Biochemist: The target is a putative acetyltransferase from Moritella viscosa: MNIDIRKAESSGYASQLTQENMKVYYKARNLTWDPALFTANWHVFENKEVYFNAKRVGVLRLSFGDSNCYIRDVQIEPEYQGLGIGKQCLSYIVEYANMRNDIWIKLRVFAENPASNLYCRFGFKVLTESNGLIEMGLELNATSVHLSVFPSPPAL

The starting design is a 66-residue minibinder: MKLADFYKKLSPKEQEKFLPFYEIYKRKKGKDSDLSMDDVTLEEFDKLFEQYNINILEVFPDVKKQ

The two are predicted to dock like this:
Amino acid sequence: MNIDIRKAESSGYASQLTQENMKVYYKARNLTWDPALFTANWHVFENKEVYFNAKRVGVLRLSFGDSNCYIRDVQIEPEYQGLGIGKQCLSYIVEYANMRNDIWIKLRVFAENPASNLYCRFGFKVLTESNGLIEMGLELNATSVHLSVFPSPPAL
Amino acid sequence: MKLADFYKKLSPKEQEKFLPFYEIYKRKKGKDSDLSMDDVTLEEFDKLFEQYNINILEVFPDVKKQ
């Protein structure tokens, strides 16, 4: 149905949810979860929480630069996965990035993470792949990307 | 470019947010407190964070506008 996106007031929920959901990928790569790194990123990202039917069910974290919207973290509690909440989060991000006049939405995902299928079905395309990380992008408003070089399309 | 040059191009607010990444870098490299940003390239610095799915230029993008 509808989700509600709210500013995160503290990092504790996001830290625990992200660590739990991602630990299998970290373990497979012999990486140790680093709380100091999470905290450093927290202070440079836009951090939001996802509500579904008035219940907190997830986390959405973004950063921005050079007309790019970067998806840094989209985490949904396991019991709420498969309900279309992830797709609604992506729709929110598209609307937000468009309001900012960003050109791209980009992310990196571990190749073995099934979330890549959601991004692909939503319309993201693979940009690069290296060392088990897939960089994916969704170009916003492709017909307007050449406005400075070409005349604007005629009004309908 | 050297990390020191990159750091100097950051605004004061960005410098404050950057320093925790530098302290993490020193800890993960096992270096003494005397490691200078003049002794590290931005490429070397960013490569350490790449395994954690972090690109420093994406996190601090305004440096390219210099």
């Amino acid at each position: 149905m509808n989700i509600d996106i709210r500013k995160a007031e503290s990092s504790g929920y996001a830290s625990q949810l992200t660590q739990e959901n991602m630990k299998v990928y970290y373990k497979a790569r012999n990486l140790t979860w680093d709380p100091a790194l999470f905290t450093a990123n927290w202070h440079v990202f836009e951090n939001k929480e996802v509500y579904f039917n008035a219940k907190r069910v997830g986390v959405l974290r973004l950063s921005f630069g050079d007309s790019n919207c970067y998806i840094r973290d989209v985490q949904i509690e396991p019991e709420y996965q498969g309900l279309g909440i992830g797709k609604q989060c992506l729709s929110y991000i598209v609307e937000y990035a468009n309001m900012r006049n960003d050109i791209w939405i980009k992310l990196r995902v571990f190749a073995e993470n099934p979330a890549s299928n959601l991004y692909c079905r939503f319309g993201f395309k693979v940009l690069t792949e290296s060392n088990g990380l897939i960089e994916m992008g969704l170009e916003l408003n492709a017909t307007s990307v050449h406005l400075s070089v070409f005349p604007s399309p005629p009004a309908l | 470019m050297k990390l020191a040059d990159f750091y100097k191009k950051l605004s004061p607010k960005e410098q404050e947010k950057f320093l925790p990444f530098y302290e993490i870098y020193k800890r993960k490299k096992g270096k003494d407190s005397d490691l200078s940003m003049d002794d590290v390239t931005l490429e070397e610095f960013d490569k350490l964070f790449e395994q954690y799915n972090i690109n420093i230029l994406e996190v601090f993008p305004d440096v390219k506008k210099q």

Where does it sit?

Structural biologist: Along the target helix bearing Leu37 and Val44, and across neighbouring strands bearing Tyr70, Arg72 and Arg108. All structures and changes in binding here are computed, not measured.

Biochemist: Call the best design so far the baseline. How would you characterise the impact of K17Q+I24V+P61E? Binder Lys17 touches target His43 and Val44, Ile24 meets target Ala36 and Leu37, and Pro61 meets target Gly65.

Structural biologist: The modelled bound state is destabilised. Gln17 keeps its contacts, Val24 loses target Leu37, and Glu61 hydrogen-bonds to target Tyr70 near acidic Asp66. No single cause is isolated.

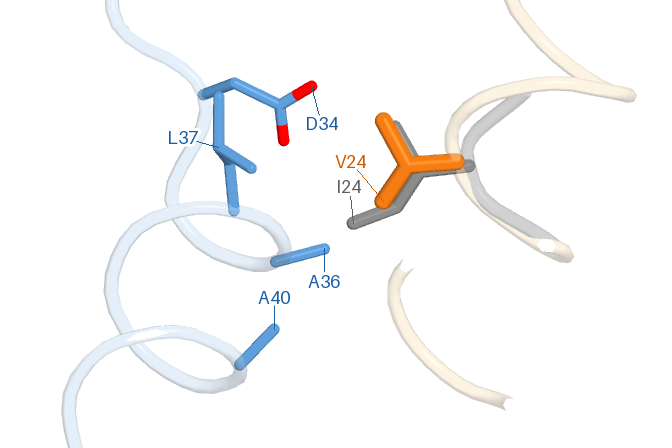
I24V by target Ala36 and Leu37, with the old side chain gray, the new orange and target residues blue. Throughout, dashed lines are the polar contacts of just the one model drawn; only those that persist from model to model count as bonds in the text.

Biochemist: Any binding benefit from Y52N+N55R+E58D? Tyr52 covers target Leu31 and Leu37, Asn55 grazes target Arg108, and Glu58 salt-bridges target Arg72 and Arg108.

Structural biologist: None; it's a predicted liability. Asn52 loses target Leu31, the shorter Asp58 loses both bridges, and Arg55 brings positive charge beside target Arg108. Poorer charge matching probably contributes.

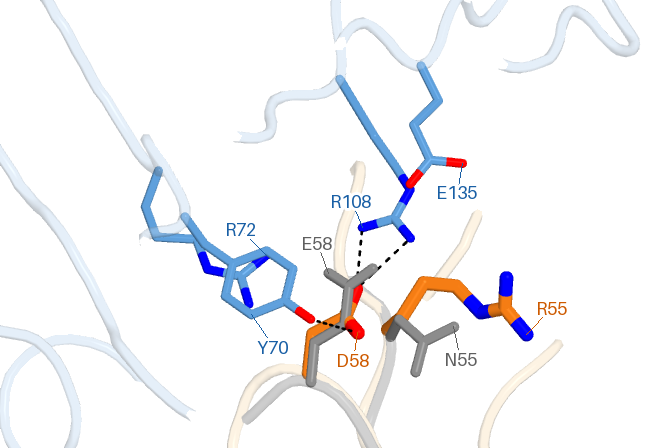
E58D and N55R near target Arg72 and Arg108.

Biochemist: Is the binder improved by I24V+V59I+P61E? Two edits return, and Val59 rests against target Val44.

Structural biologist: It appears not; predicted binding is comparable. Val24 again loses target Leu37, while Ile59 additionally reaches target Phe45, perhaps compensating. The baseline stays.

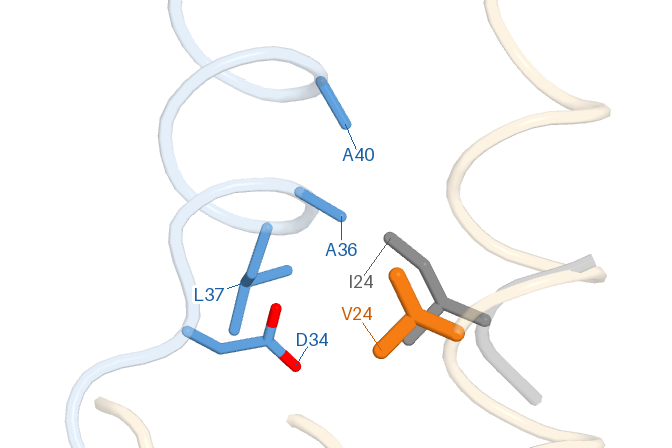
I24V beside target Ala36, Leu37 and Ala40.

Biochemist: Does F21Y+F60H make a better or worse binder? Phe21 nestles among target Leu37, Ala40 and Asn41; Phe60 meets target Val44.

Structural biologist: A far worse one, by prediction. The variant cannot be placed reliably, so I can only infer that added polarity suits this largely hydrophobic patch poorly.

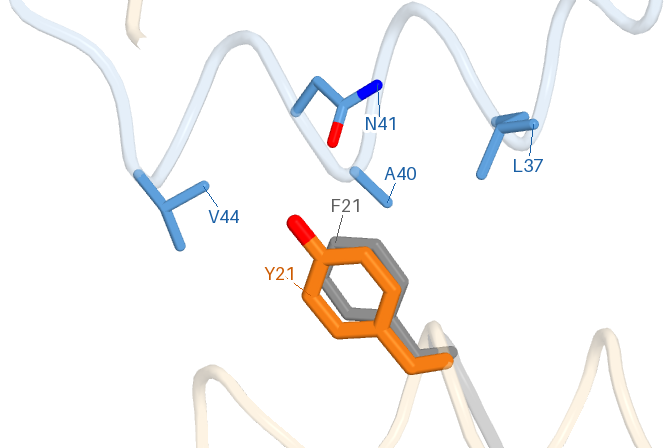
F21Y laid onto the baseline pose, near target Leu37, Ala40 and Asn41.

Biochemist: Does P20V+K28R+N55G leave binding unchanged? Pro20 and Asn55 skim target Ala40 and Arg108 respectively; Lys28 salt-bridges target Asp34.

Structural biologist: No, predicted binding goes down. Val20 settles against target Ala40, but Arg28 loses the bridge and binder Asn53 loses a hydrogen bond to target Arg108. Those losses may outweigh the added packing.

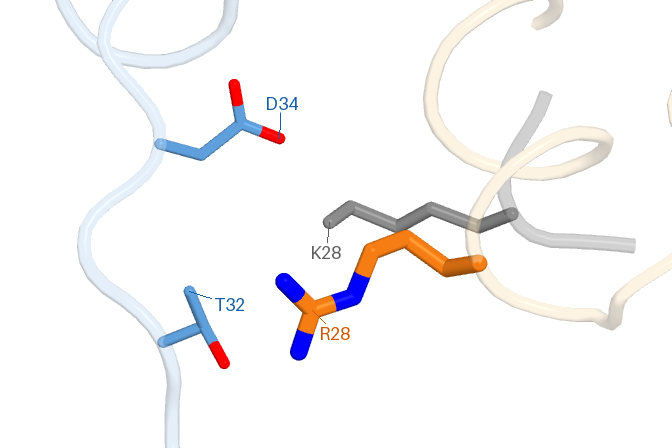
K28R near target Thr32 and Asp34.

Biochemist: How does P20N+N55L+V59F affect the bound state? Pro20 and Asn55 are peripheral, while Val59 contacts target Val44.

Structural biologist: It is predicted to be greatly destabilised. Phenylalanine may be too bulky there, but no dependable structure supports that guess.

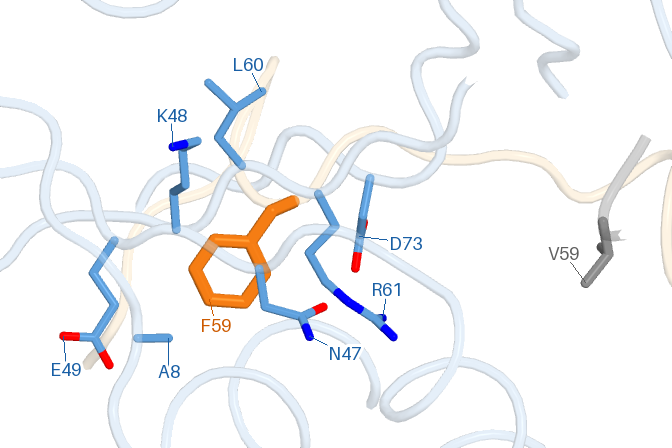
V59F laid onto the baseline pose, with target Asn47, Leu60 and Arg61.

Biochemist: Any benefit from E16K+I54V+P61E? Glu16 has no lasting contact, Ile54 touches target Leu37, and Pro61 touches target Gly65.

Structural biologist: Yes, a predicted benefit, and this variant becomes the baseline. Lys16 stays unengaged, Val54 keeps target Leu37, Glu61 hydrogen-bonds to target Tyr70, and binder Lys65 gains a salt bridge to target Asp66. These polar links may help, but both also appear in the weaker first variant, so P61E cannot take sole credit.

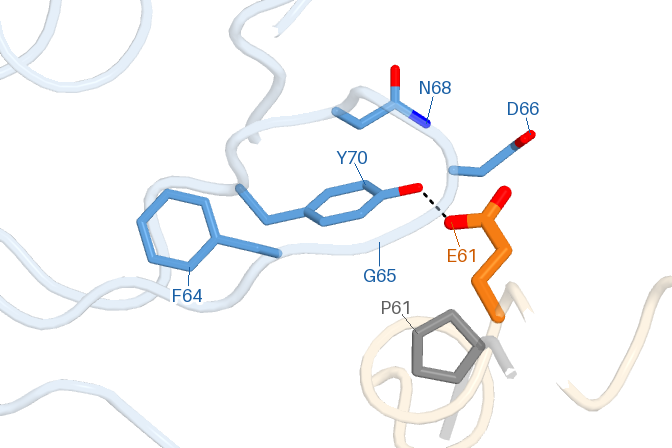
P61E near target Gly65, Asp66 and Tyr70.

Biochemist: Is this baseline improved by K28F+E61L? Lys28 pairs with target Asp34, and Glu61 with target Tyr70.

Structural biologist: It appears not; modelled binding worsens. Phe28 touches target Asp34 without balancing its charge, and Leu61 cannot hydrogen-bond to target Tyr70. Losing polar partners probably costs binding.

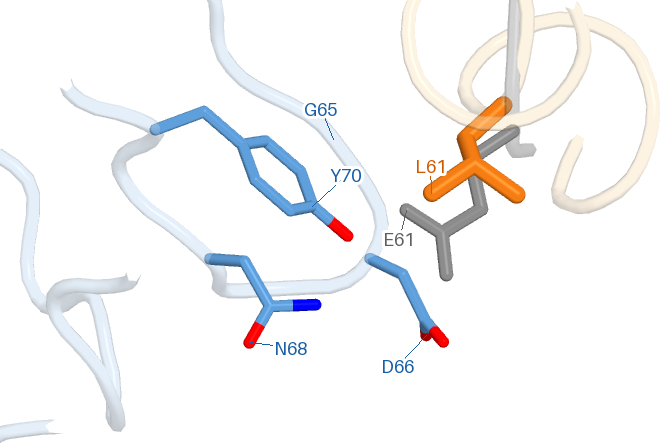
E61L near target Asp66 and Tyr70.

Biochemist: Better or worse with K17T+R27Y+F49L? Lys17 contacts target Val44, Arg27 salt-bridges target Asp34, and Phe49 leans on target Leu37.

Structural biologist: Much worse in the prediction, with no trustworthy placement. Removing a charge pair and shrinking a hydrophobic contact could both matter.

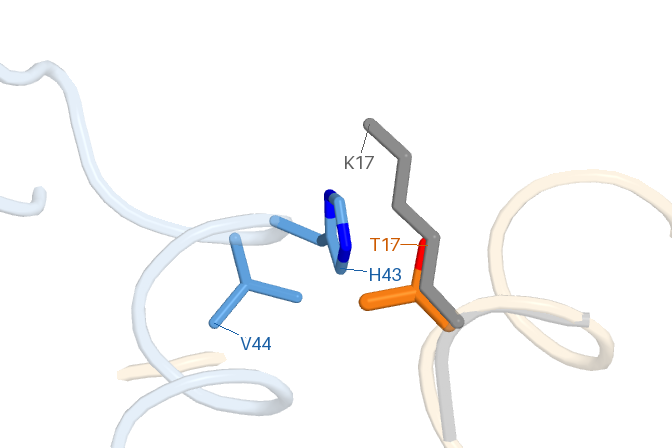
K17T laid onto the baseline pose, by target His43 and Val44.

Biochemist: Does Q51N+Y52F+E61L leave binding unchanged? Gln51 and Tyr52 share target Leu31, and Glu61 bonds to target Tyr70.

Structural biologist: No, computed binding falls sharply. Asn51 only brushes target Leu31, Phe52 trades it for target Tyr26, and Leu61 loses the hydrogen bond. The adjoining binder loop also sheds contacts, suggesting the disturbance spreads.

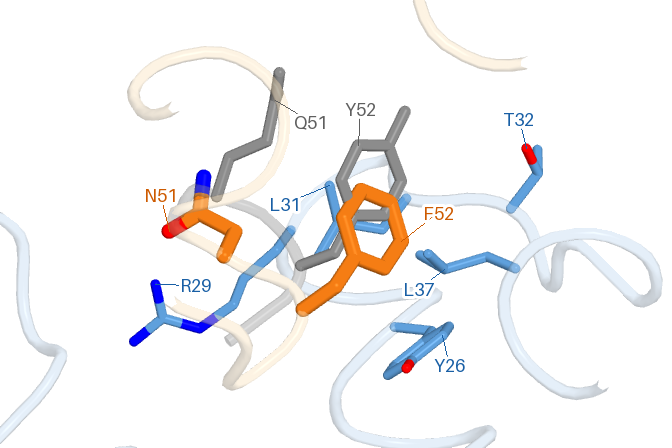
Y52F and Q51N near target Tyr26, Leu31 and Leu37.

Biochemist: What does P20K+N55Q+E58W do to the bound state? Pro20 skims target Ala40, Asn55 now hydrogen-bonds to target Arg108, and Glu58 bridges target Arg72 and Arg108.

Structural biologist: The modelled complex is strongly destabilised, and the binder shifts. Lys20 and Gln55 make only glancing contact. Trp58 lies against both arginines but cannot salt-bridge them, which likely contributes.

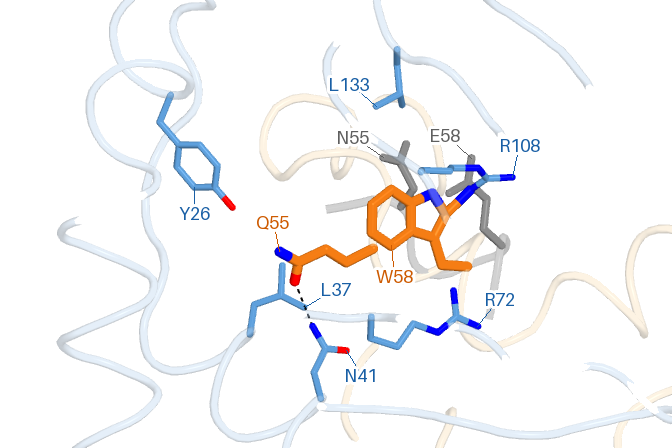
E58W and N55Q near target Arg72 and Arg108, with the old binder laid onto the new pose.

Biochemist: Any benefit from F49L+Y52L? Both rings contact target Leu37, and Tyr52 also meets target Leu31.

Structural biologist: None; it's a large predicted liability. Leu49 disengages, Leu52 scarcely reaches target Leu37, and binder Asn53 releases target Arg108. Hydrophobicity alone seems insufficient without the rings' reach.

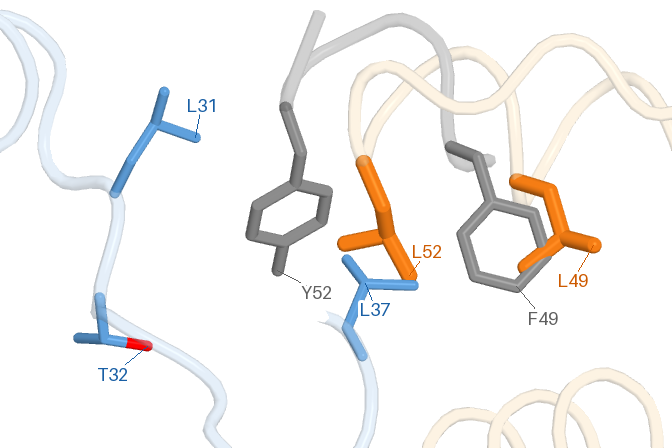
Y52L and F49L near target Leu31 and Leu37.

Biochemist: Is the binder improved by E58D+E61R? Glu58 holds both target arginines; Glu61 bonds to target Tyr70 beside the like-charged Asp66.

Structural biologist: It appears not; predicted binding worsens greatly. Arg61 keeps the hydrogen bond and gains a bridge to target Asp66, but Asp58 loses target Arg72. Glutamate's extra length may matter more than the new pair, though neither edit is isolated.

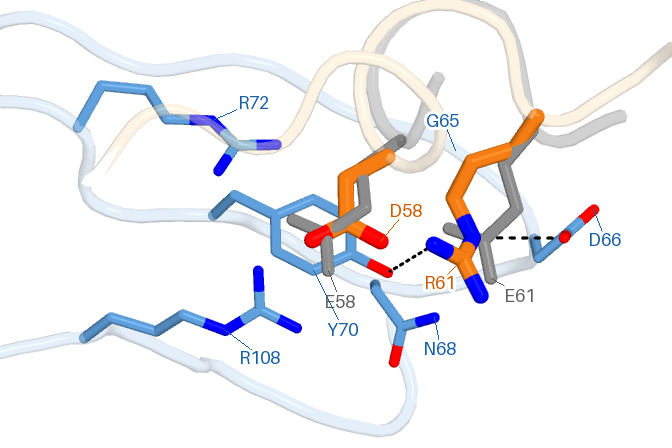
E61R and E58D near target Asp66, Tyr70, Arg72 and Arg108.

Biochemist: Better or worse with F21L+E50K+E58F? Phe21 spans target Leu37 to Val44, Glu50 grazes target Asn131 and Leu133, and Glu58 pairs with the target arginines.

Structural biologist: A far worse binder is expected, and its position is uncertain. Plausibly it suffers from losing ring packing and salt bridges together.

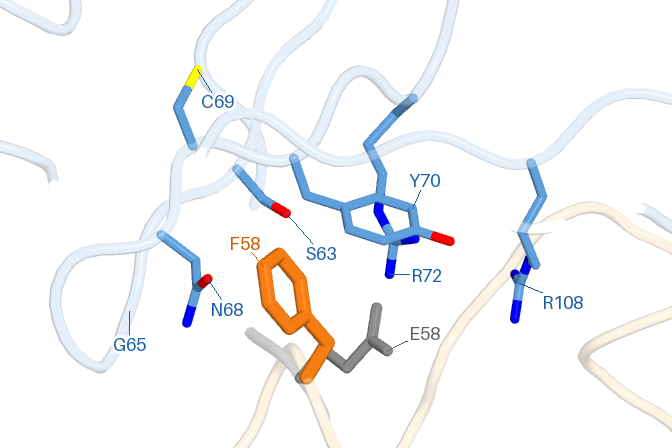
E58F near target Tyr70, Arg72 and Arg108.

Biochemist: Does R27I+N53P leave binding unchanged? Arg27 bridges target Asp34, and Asn53 hydrogen-bonds to the backbone of target Arg108.

Structural biologist: No, predicted binding drops steeply. Ile27 loses contact, and Pro53 retains only target Phe110. Isoleucine has no charge and proline cannot donate a hydrogen bond, so either could be responsible.

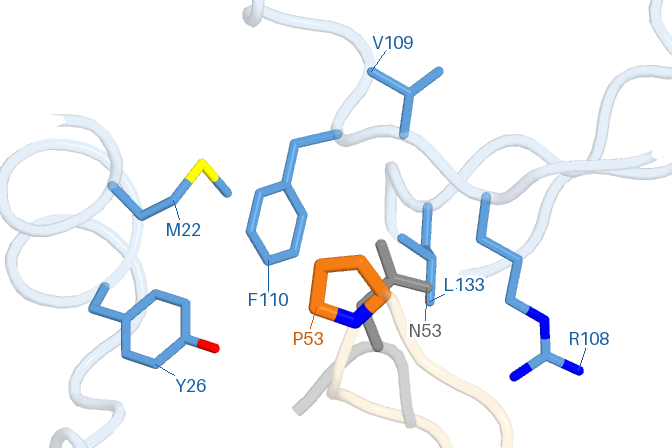
N53P near target Arg108, Phe110 and Leu133.

Biochemist: How would you characterise F21L+I24A+K28F? Phe21 and Ile24 share target Leu37, while Lys28 bridges target Asp34.

Structural biologist: The computed bound state is severely destabilised, with no credible arrangement. Smaller side chains probably leave the target helix poorly covered, and a charge pair goes too.

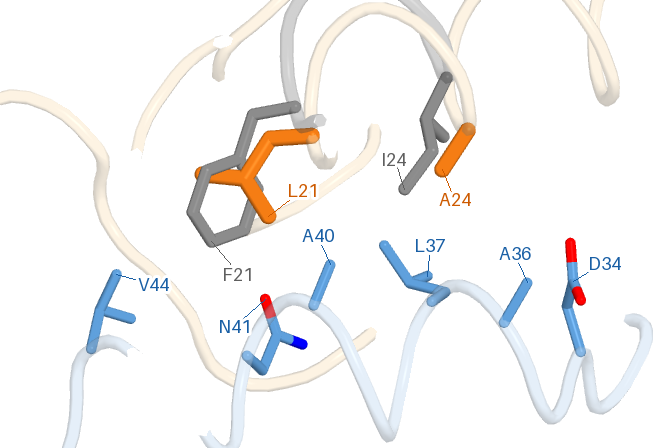
F21L and I24A near target Ala36, Leu37 and Ala40.

Biochemist: Any benefit from L35F+D38K? Both are binder loop positions without persistent target contact.

Structural biologist: Yes, a predicted benefit, making this variant the baseline. Neither new residue engages the target steadily, so the contacts don't explain the gain.

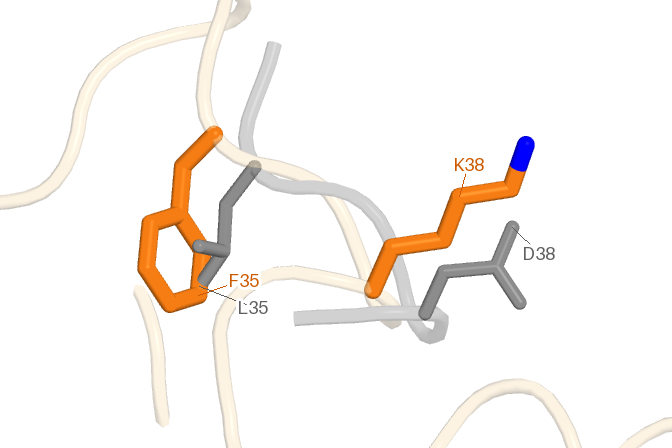
L35F and D38K, with no target residue close enough to draw.

Biochemist: Which design is best overall?

Structural biologist: The one carrying E16K+L35F+D38K+I54V+P61E, with a confidently modelled interface and far better predicted binding than the start: MKLADFYKKLSPKEQKKFLPFYEIYKRKKGKDSDFSMKDVTLEEFDKLFEQYNVNILEVFEDVKKQ

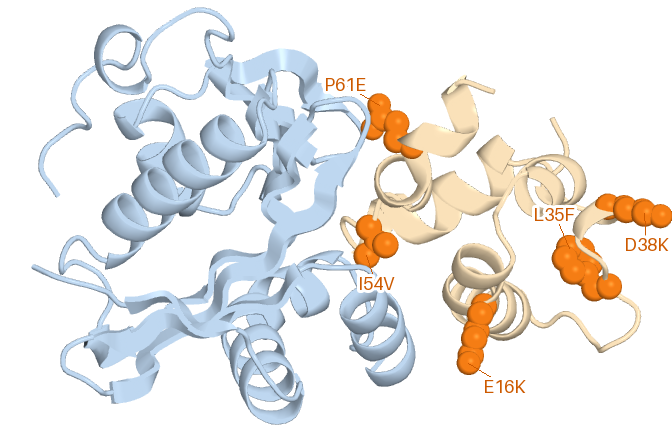
The final complex, target pale blue and binder pale orange, with side chains that differ from the start as orange spheres.

Biochemist: What does this target want from a binder?

Structural biologist: The edits come in groups, so individual preferences are inferred. The predictions favor aromatic rings at binder positions 21, 49 and 52 around target Leu37, supported by aliphatic residues at 24 and 54, with valine or isoleucine at 59 against target Val44.

Around that core, they favor binder Arg27 and Lys28 facing target Asp34, Asn53 bonding to the target backbone, and Glu58 reaching target Arg72 and Arg108. Binder Glu61 and Lys65 add links to target Tyr70 and Asp66. They disfavor shrinking the rings, shortening or neutralising Glu58, and swapping these polar partners for hydrophobic side chains.